Mutating a helical minibinder against an Aha1-like protein

The target is an Actinomycetes protein containing an Activator of Hsp90 ATPase homologue 1/2-like C-terminal domain. Its site centres on F49, F51, G126 and F127, with F67, M71, R91 and H119 toward one end and L129, K133 and F156 toward the other.

Target sequence: MDPRTFRTRATLGTADGGTPALRFEHDYGHAPERVWRAVTDGERHSEWFGFPVVIEPVKDGRFSVTFSPDMVEEGRVLEVDEPHRFAYTGRGDVYRWTITPDGDGSRVVLENEMGDPDHMPYSAAGFHLALDKMEDLLDREAGRPASGSADDGPSFDDLVGYYTDLRDKSA

Starting binder, 67 residues: SEEKRELLNKIKDKALNFAVELHFAIMYFVEENKASKEIEDKLYEEYEKIIKLLIKIIKELEKIVDQ

In silico complex, binder last:
């Protein structure tokens, strides 16, 4: 699939201090307040992300992801500026959401500051598809026909290849 | 020692990253290839066994480091 047609776009760069950072961008046809709820409400986050997520959306609040009954990742909320900025830790990484009005919709950036980039291609492919699934959740909650963002987009295997090439070209 | 604890923490992080990576792969490959429920259930059953063994090893290593 031609990457120029991806609804989720990604660039690999560095954060302040030289930490590798993967930046995802996705434009949603939904107001910032709706996107904010999808990102910060644990039940909604769980639906589009595909893992149980518990969120206390306050500074120093809990952010937990259950990958199995015996493996729960515990993170901490770093920033809350509703409906525009939300940040938290997880798995040695930092995740920063920026939600900006764009007409009647929103421009969304998710930046993943990576503690260990060796695992990047699989995680990046997963996040990419999850961001496409979030569009379908937002459409459903708004009473709109699903855009089919996840169904019409690239496969997981395609994305693992894409992000592997992205990582290798930046090495 | 402090060096041993740092190494143990890095091993725990790598194990968690592996668990997440494998879980994403199972989830999307099952979905995209329309695997039967029986195949899906078996994959997650084996996944859970792997995770339990990883956690068991880490807990034993923690006991050694804490001695």
């Amino acid at each position: 699939m031609d990457p120029r047609t991806f609804r989720t776009r990604a660039t690999l760069g560095t954060a302040d201090g030289g930490t590798p950072a993967l930046r995802f961008e996705h434009d949603y046809g939904h107001a910032p307040e709706r996107v904010w709820r999808a990102v910060t409400d644990g039940e909604r986050h769980s639906e589009w992300f595909g893992f149980p997520v518990v969120i206390e959306p306050v500074k120093d609040g809990r952010f937990s992801v259950t990958f199995s009954p015996d493996m729960v990742e515990e993170g901490r909320v770093l920033e809350v500026d509703e409906p525009h900025r939300f940040a938290y830790t997880g798995r040695g990484d930092v995740y920063r959401w920026t939600i900006t009005p764009d007409g009647d919709g929103s421009r969304v950036v998710l930046e993943n500051e990576m503690g260990d980039p060796d695992h990047m291609p699989y995680s990046a492919a997963g996040f990419h598809l999850a961001l496409d699934k979030m569009e379908d959740l937002l459409d459903r909650e708004a009473g709109r026909p699903a855009s089919g963002s996840a169904d019409d987009g690239p496969s997981f295997d395609d994305l693992v290849g894409y992000y592997t090439d992205l990582r290798d070209k930046s090495a | 020692s402090e060096e041993k604890r740092e190494l143990l923490n890095k091993i725990k992080d790598k194990a968690l990253n592996f668990a997440v990576e494998l879980h994403f792969a199972i989830m999307y490959f099952v979905e995209e290839n329309k695997a039967s429920k029986e195949i899906e259930d078996k994959l997650y059953e084996e996944y859970e066994k792997i995770i339990k063994l990883l956690i068991k090893i880490i807990k034993e290593l923690e006991k050694i480091v804490d001695q």

Every structure and outcome here is computed, and none comes from an experiment.

The binder lays its first helix across the site, with L16 on target M71, F24 among the central aromatic rings and Y28 on target L129 and F156. Its second helix meets target D70 and M71. We compare each mutant with the parent sequence, meaning the best design so far, which changes only when a mutant beats it.

Q: What is your best estimate: does L16K/N17H/Y28T strengthen, weaken or preserve binding?

A: Weakens it greatly, by this estimate. The mutant has no reliable placement. In the parent sequence, L16 rests against target M71, E73 and R91, and N17 hydrogen-bonds to that arginine. Adding positive charge there while removing the Y28 ring may unsettle both ends of the interface.

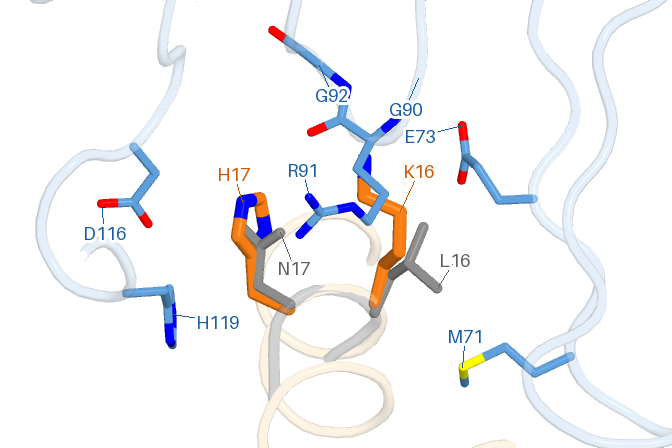
L16K/N17H overlaid on the parent's pose near target M71, R91 and H119, with old side chains gray, new ones orange and target residues blue. Each close-up shows one of several predicted models, with close polar atoms joined by dashes; a bond that most other predictions lack is treated as absent in the text.

Q: Does L16Q/E21T/H23W reduce the binder's predicted affinity?

A: Yes, it reduces it. With the pose uncertain, we reason from the old contacts: glutamine is a more polar partner for target M71, threonine may not reach target H119 as E21 does, and tryptophan may crowd target F51.

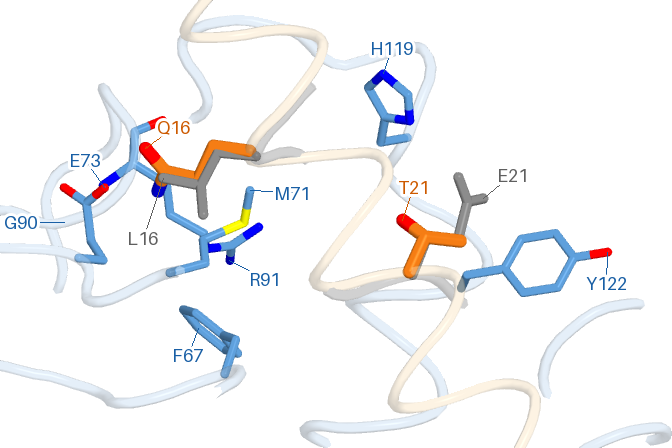
L16Q/E21T overlaid on the parent's pose near target M71, R91, H119 and Y122.

Q: Is the E21V/E31W mutant expected to bind worse?

A: Yes, much worse, and no clear pose emerges. Binder E21 hydrogen-bonds to target H119, and binder E31 forms a salt bridge with target K133. Neither replacement offers a carboxylate, a plausible reason for the drop.

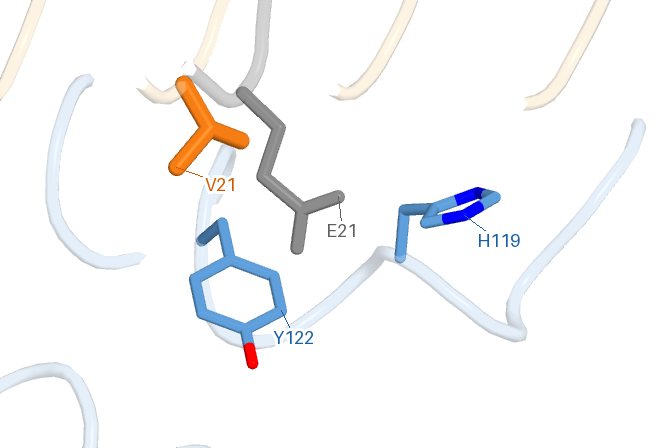
E21V beside target H119 and Y122.

Q: Any predicted binding penalty from A15E/Y28R?

A: None, and no bonus either. Binder position 15 makes no lasting contact either way. The binder docks differently, however, with R28 meeting target M71 and pairing with target E73. This tie therefore says little about arginine in the tyrosine's old place.

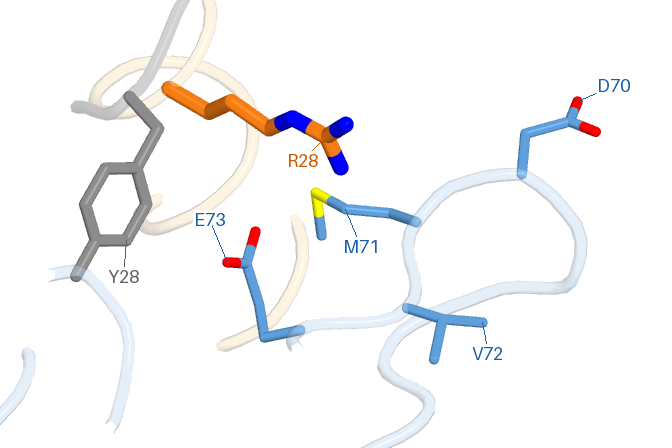
Y28R near target M71 and E73, with the parent overlaid on the mutant's pose.

Q: Would you estimate that M27L/E32V/K52Y strengthens, weakens or preserves binding?

A: Weakens it sharply, by this estimate, leaving the pose unresolved. In the parent sequence, M27 touches target G50, K52 touches target D70, and E32 hydrogen-bonds to the backbone of target F156. Losing the glutamate may matter, but the three effects cannot be separated.

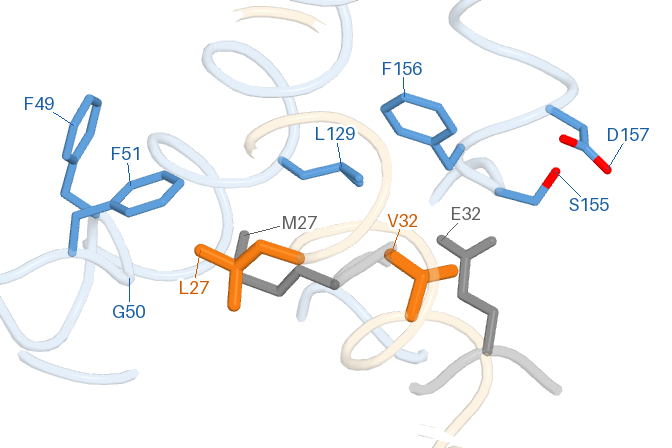
E32V/M27L near target G50, S155 and F156.

Q: Does L16I/F29I lower the computed affinity?

A: No, it leaves it about as is. Binder I16 still meets target M71 and R91, while I29 gives up the old ring's contact with target F156 and D157. That ring may be dispensable, or gains elsewhere, including a salt bridge from binder D13 to target R91, may compensate.

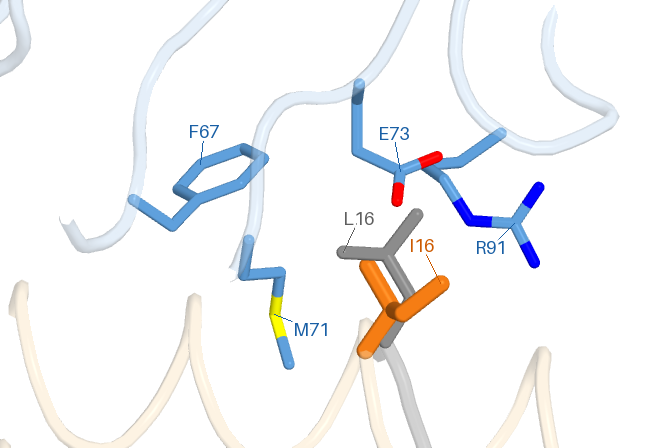
L16I among target F67, M71, E73 and R91.

Q: Is F24W/A25S predicted to bind worse?

A: No, better. Binder W24 keeps the phenylalanine's contacts, extends to target S123 and F127, and hydrogen-bonds to the backbone of target F49. Binder S25 only grazes the surface. The larger ring with its NH donor is the likelier cause, though it is not tested alone. Both mutations enter the parent sequence.

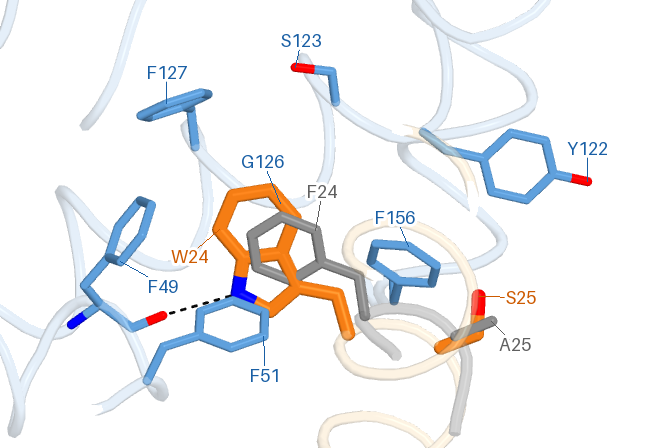
F24W/A25S with target F49, F51, S123, F127 and F156.

Q: Any penalty in modelled binding from E21I/Y28D?

A: None, and no real gain. The binder shifts to another pose: I21 lies on target F51 and F67, whereas E21 lay on target Y122. Binder D28 pairs with target R91 but sits near the like charge of target E73, so attraction and repulsion may partly cancel.

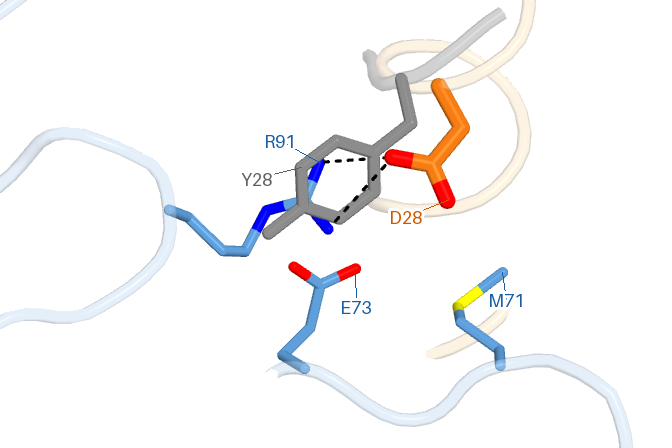
Y28D near target M71, E73 and R91, with the parent overlaid on the mutant's pose.

Q: Your best estimate for K14Q/V20A/I51L: is binding strengthened, weakened or preserved?

A: Preserved, by this estimate. Binder Q14 loses the salt bridge to target D116, A20 keeps target F67 but loses F51, and L51 meets target F67 and M71. Neither that bridge nor the valine's bulk appears essential.

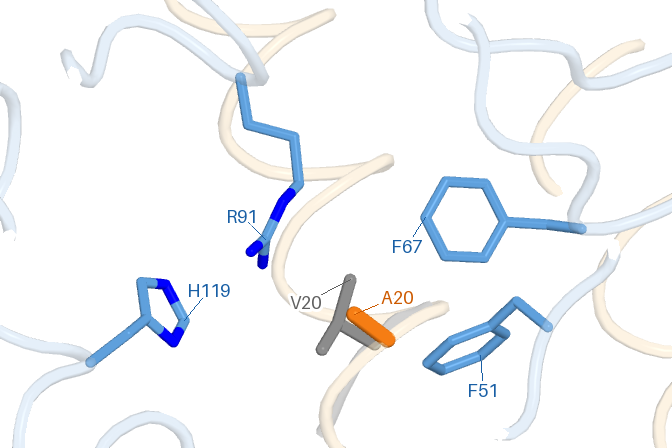
V20A near target F51, F67 and R91.

Q: Does Y28G/E31I reduce predicted affinity?

A: Yes, severely, and the binder cannot be placed with confidence. In the parent sequence, Y28 lies against target L129, K133 and F156 and hydrogen-bonds to the backbone of target G126. Glycine offers no such side chain and tends to loosen helices, while isoleucine cannot pair with target K133.

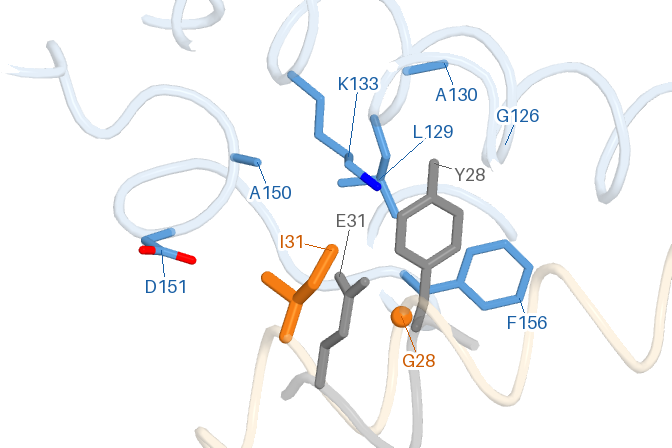
Y28G/E31I near target G126, L129, K133 and F156.

Q: Should we expect L16F/Y28D to bind worse?

A: Yes, far worse, with no dependable pose. Phenylalanine may fit poorly in the leucine's place by target F67 and M71, and aspartate is an unlikely partner for target L129 and F156. Since Y28D was tolerated alongside E21I in another pose, context seems to matter.

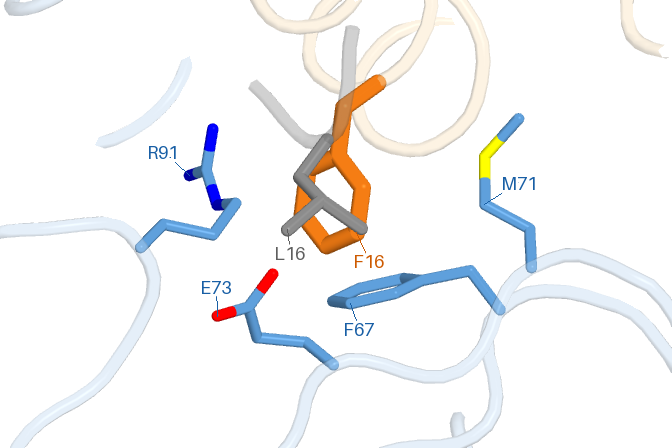
L16F among target F67, M71, E73 and R91.

Q: Any computed binding penalty from N17Y/M27L?

A: None; it's a bonus. Binder Y17 covers target D116 as well as H119, while L27 only brushes target G50 and K133. The salt bridge from binder K14 disappears. The tyrosine's broad face plausibly supplies the gain, though the leucine may contribute. Both mutations are carried forward.

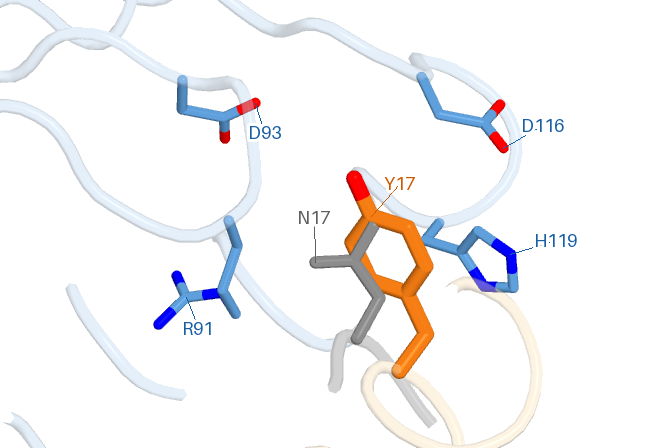
N17Y near target R91, D116 and H119.

Q: By your estimate, does A15V/E31Q/K52N strengthen, weaken or preserve binding?

A: Weakens it, by this estimate. Binder V15 settles against target M71 and binder N52 hydrogen-bonds to target S68, but neutral Q31 loses the salt bridge to target K133. That charge pair may be worth more than the added contacts.

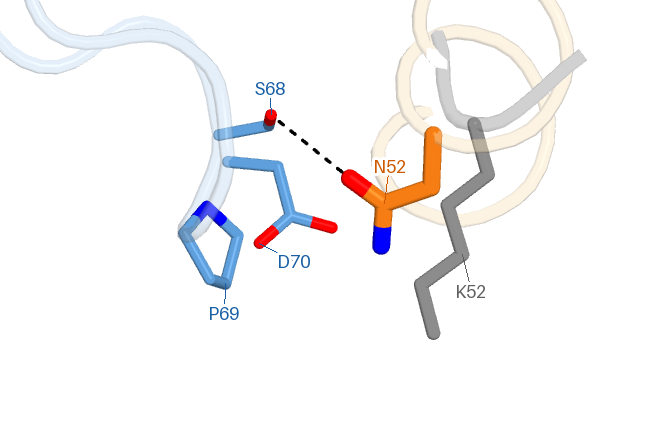
K52N beside target S68, P69 and D70.

Q: Does Y17N/Y28W lower the modelled affinity?

A: Yes, by a wide margin. Binder N17 hydrogen-bonds to target R91 and H119 but no longer covers D116. Binder W28 still lies on target L129 and F156, yet lacks the tyrosine's bonds to the target backbone at G126 and A130. Both the ring at 17 and the hydroxyl at 28 may be missed.

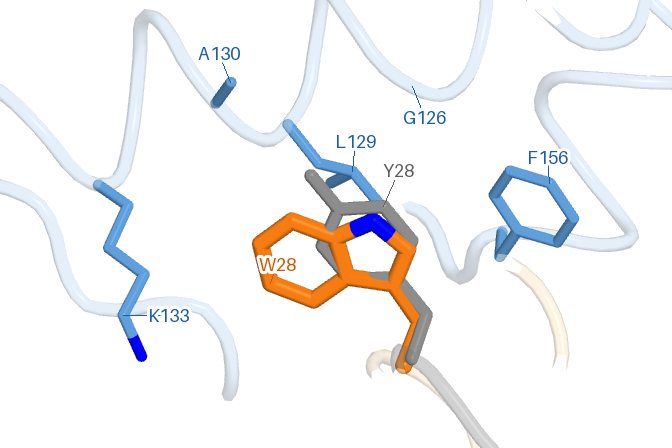
Y28W with target G126, L129, A130, K133 and F156.

Q: Is the L16M/V20S/E48D mutant predicted to bind worse?

A: No, better. Binder M16 keeps the leucine's partners, and S20 stays on target F67 while adding a hydrogen bond to target R91. The shorter D48 draws back from target P69. A small hydroxyl group may suit this boundary between ring and charge, although no mutation is isolated. All three join the parent sequence.

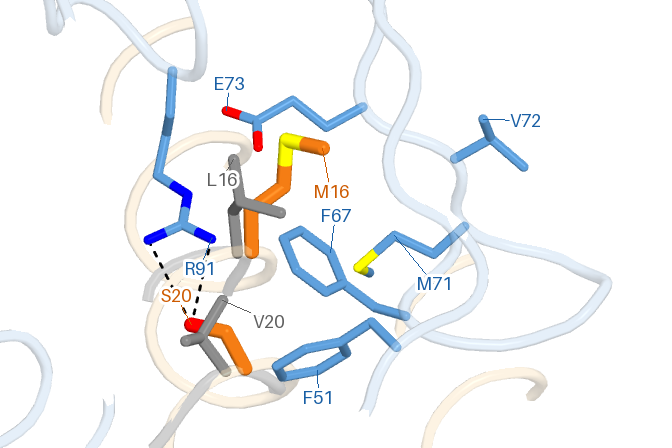
L16M/V20S near target F67, M71, E73 and R91.

Q: Any expected cost to binding from H23R/D48L?

A: Yes, a penalty. Locally things look favorable: binder R23 hydrogen-bonds to the backbone of target F67, and binder L48 meets target S68. But binder W24 loses its bond to target F49 and its contact with F127, suggesting that the central ring is less well seated.

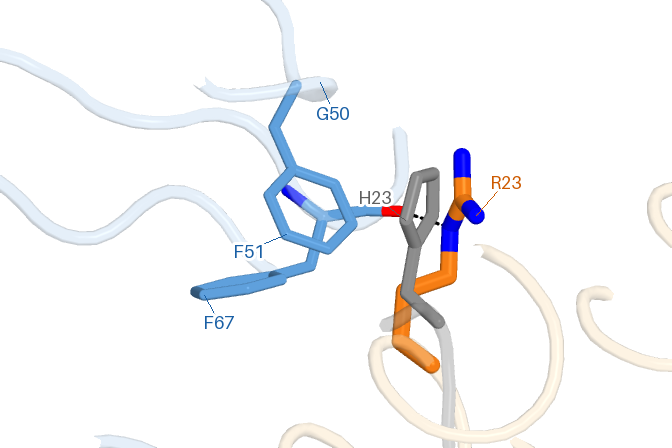
H23R beside target G50, F51 and F67.

Q: What would you estimate for Y17N/I51V: stronger, weaker or unchanged binding?

A: Weaker, by this estimate. Binder V51 keeps the isoleucine's contacts with target S68 and M71. Binder N17 trades ring packing on target R91 for a hydrogen bond, and W24 again loses its bond to target F49. Both mutants that restore asparagine fall behind, which supports tyrosine here.

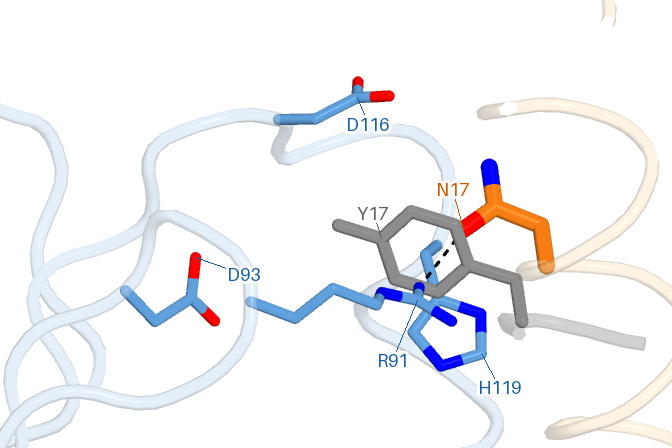
Y17N near target R91, D116 and H119.

Q: Does W24Y/E32N reduce the computed affinity?

A: Yes, greatly, and the pose becomes uncertain. Tyrosine has a smaller ring and a differently placed donor, so it may not reproduce the tryptophan's bond to target F49. Asparagine may be too short to meet target S155 and F156 as binder E32 does.

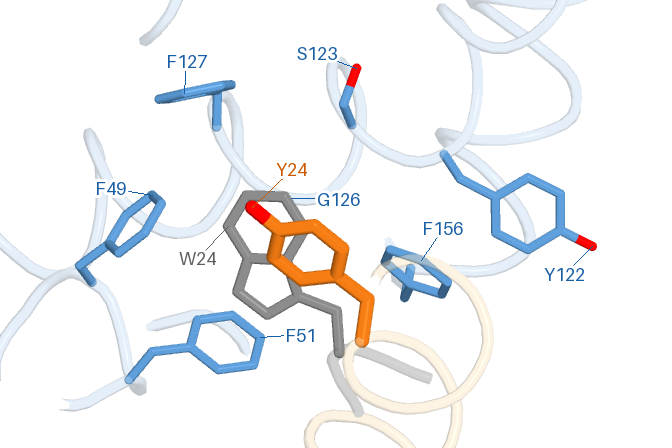
W24Y among target F49, F51, G126 and F127.

Q: Is E21Y/E32L/I55R expected to bind worse?

A: Yes, much worse, without a trustworthy pose. The mutations remove the glutamates that hydrogen-bond to target H119 and F156, and put a charge where binder I55 rests on target M71. Any of these could be responsible.

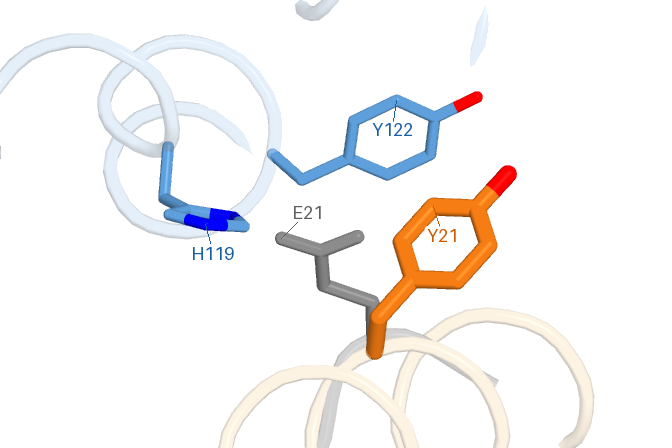
E21Y overlaid on the parent's pose beside target H119 and Y122.

The best design overall carries L16M/N17Y/V20S/F24W/A25S/M27L/E48D. It is predicted to bind far better than the starting binder, with a confidently modelled interface.

Final sequence: SEEKRELLNKIKDKAMYFASELHWSILYFVEENKASKEIEDKLYEEYDKIIKLLIKIIKELEKIVDQ

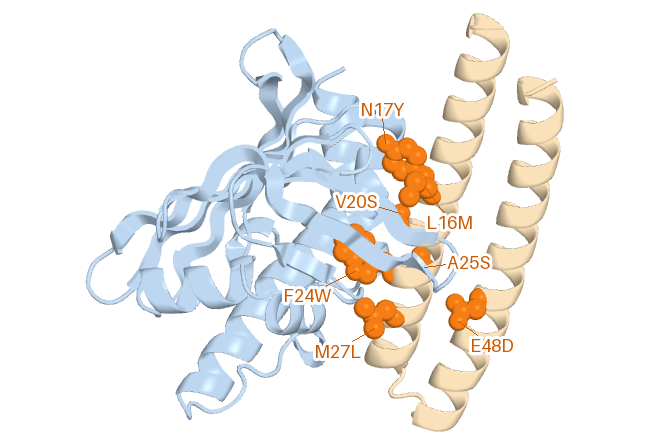
The whole final complex, with the target pale blue, the binder pale orange and side chains that differ from the start as orange spheres.

So what does this target want from a binder? The predictions favor a helix bearing three aromatic side chains: W24 among target F49, F51 and F127, Y17 against target R91 and H119, and Y28 on target L129 and F156. Binder W24 and Y28 combine packing with hydrogen bonds to the target backbone. Because the mutations come in groups, these individual roles remain inferences.

Around the rings, the predictions favor a nonaromatic hydrophobic residue at binder position 16, a small one such as serine at 20, and aliphatic residues at 51 and 55 over target M71. They also favor glutamates at 21, 31 and 32, facing target H119, K133 and the F156 backbone respectively.

They argue against replacing binder E31 or E32, returning to asparagine at 17, or gaining nearby contacts at the expense of W24. Binder E21 and Y28 are also best kept, since every mutant that alters either is predicted to bind worse or to dock differently for no gain.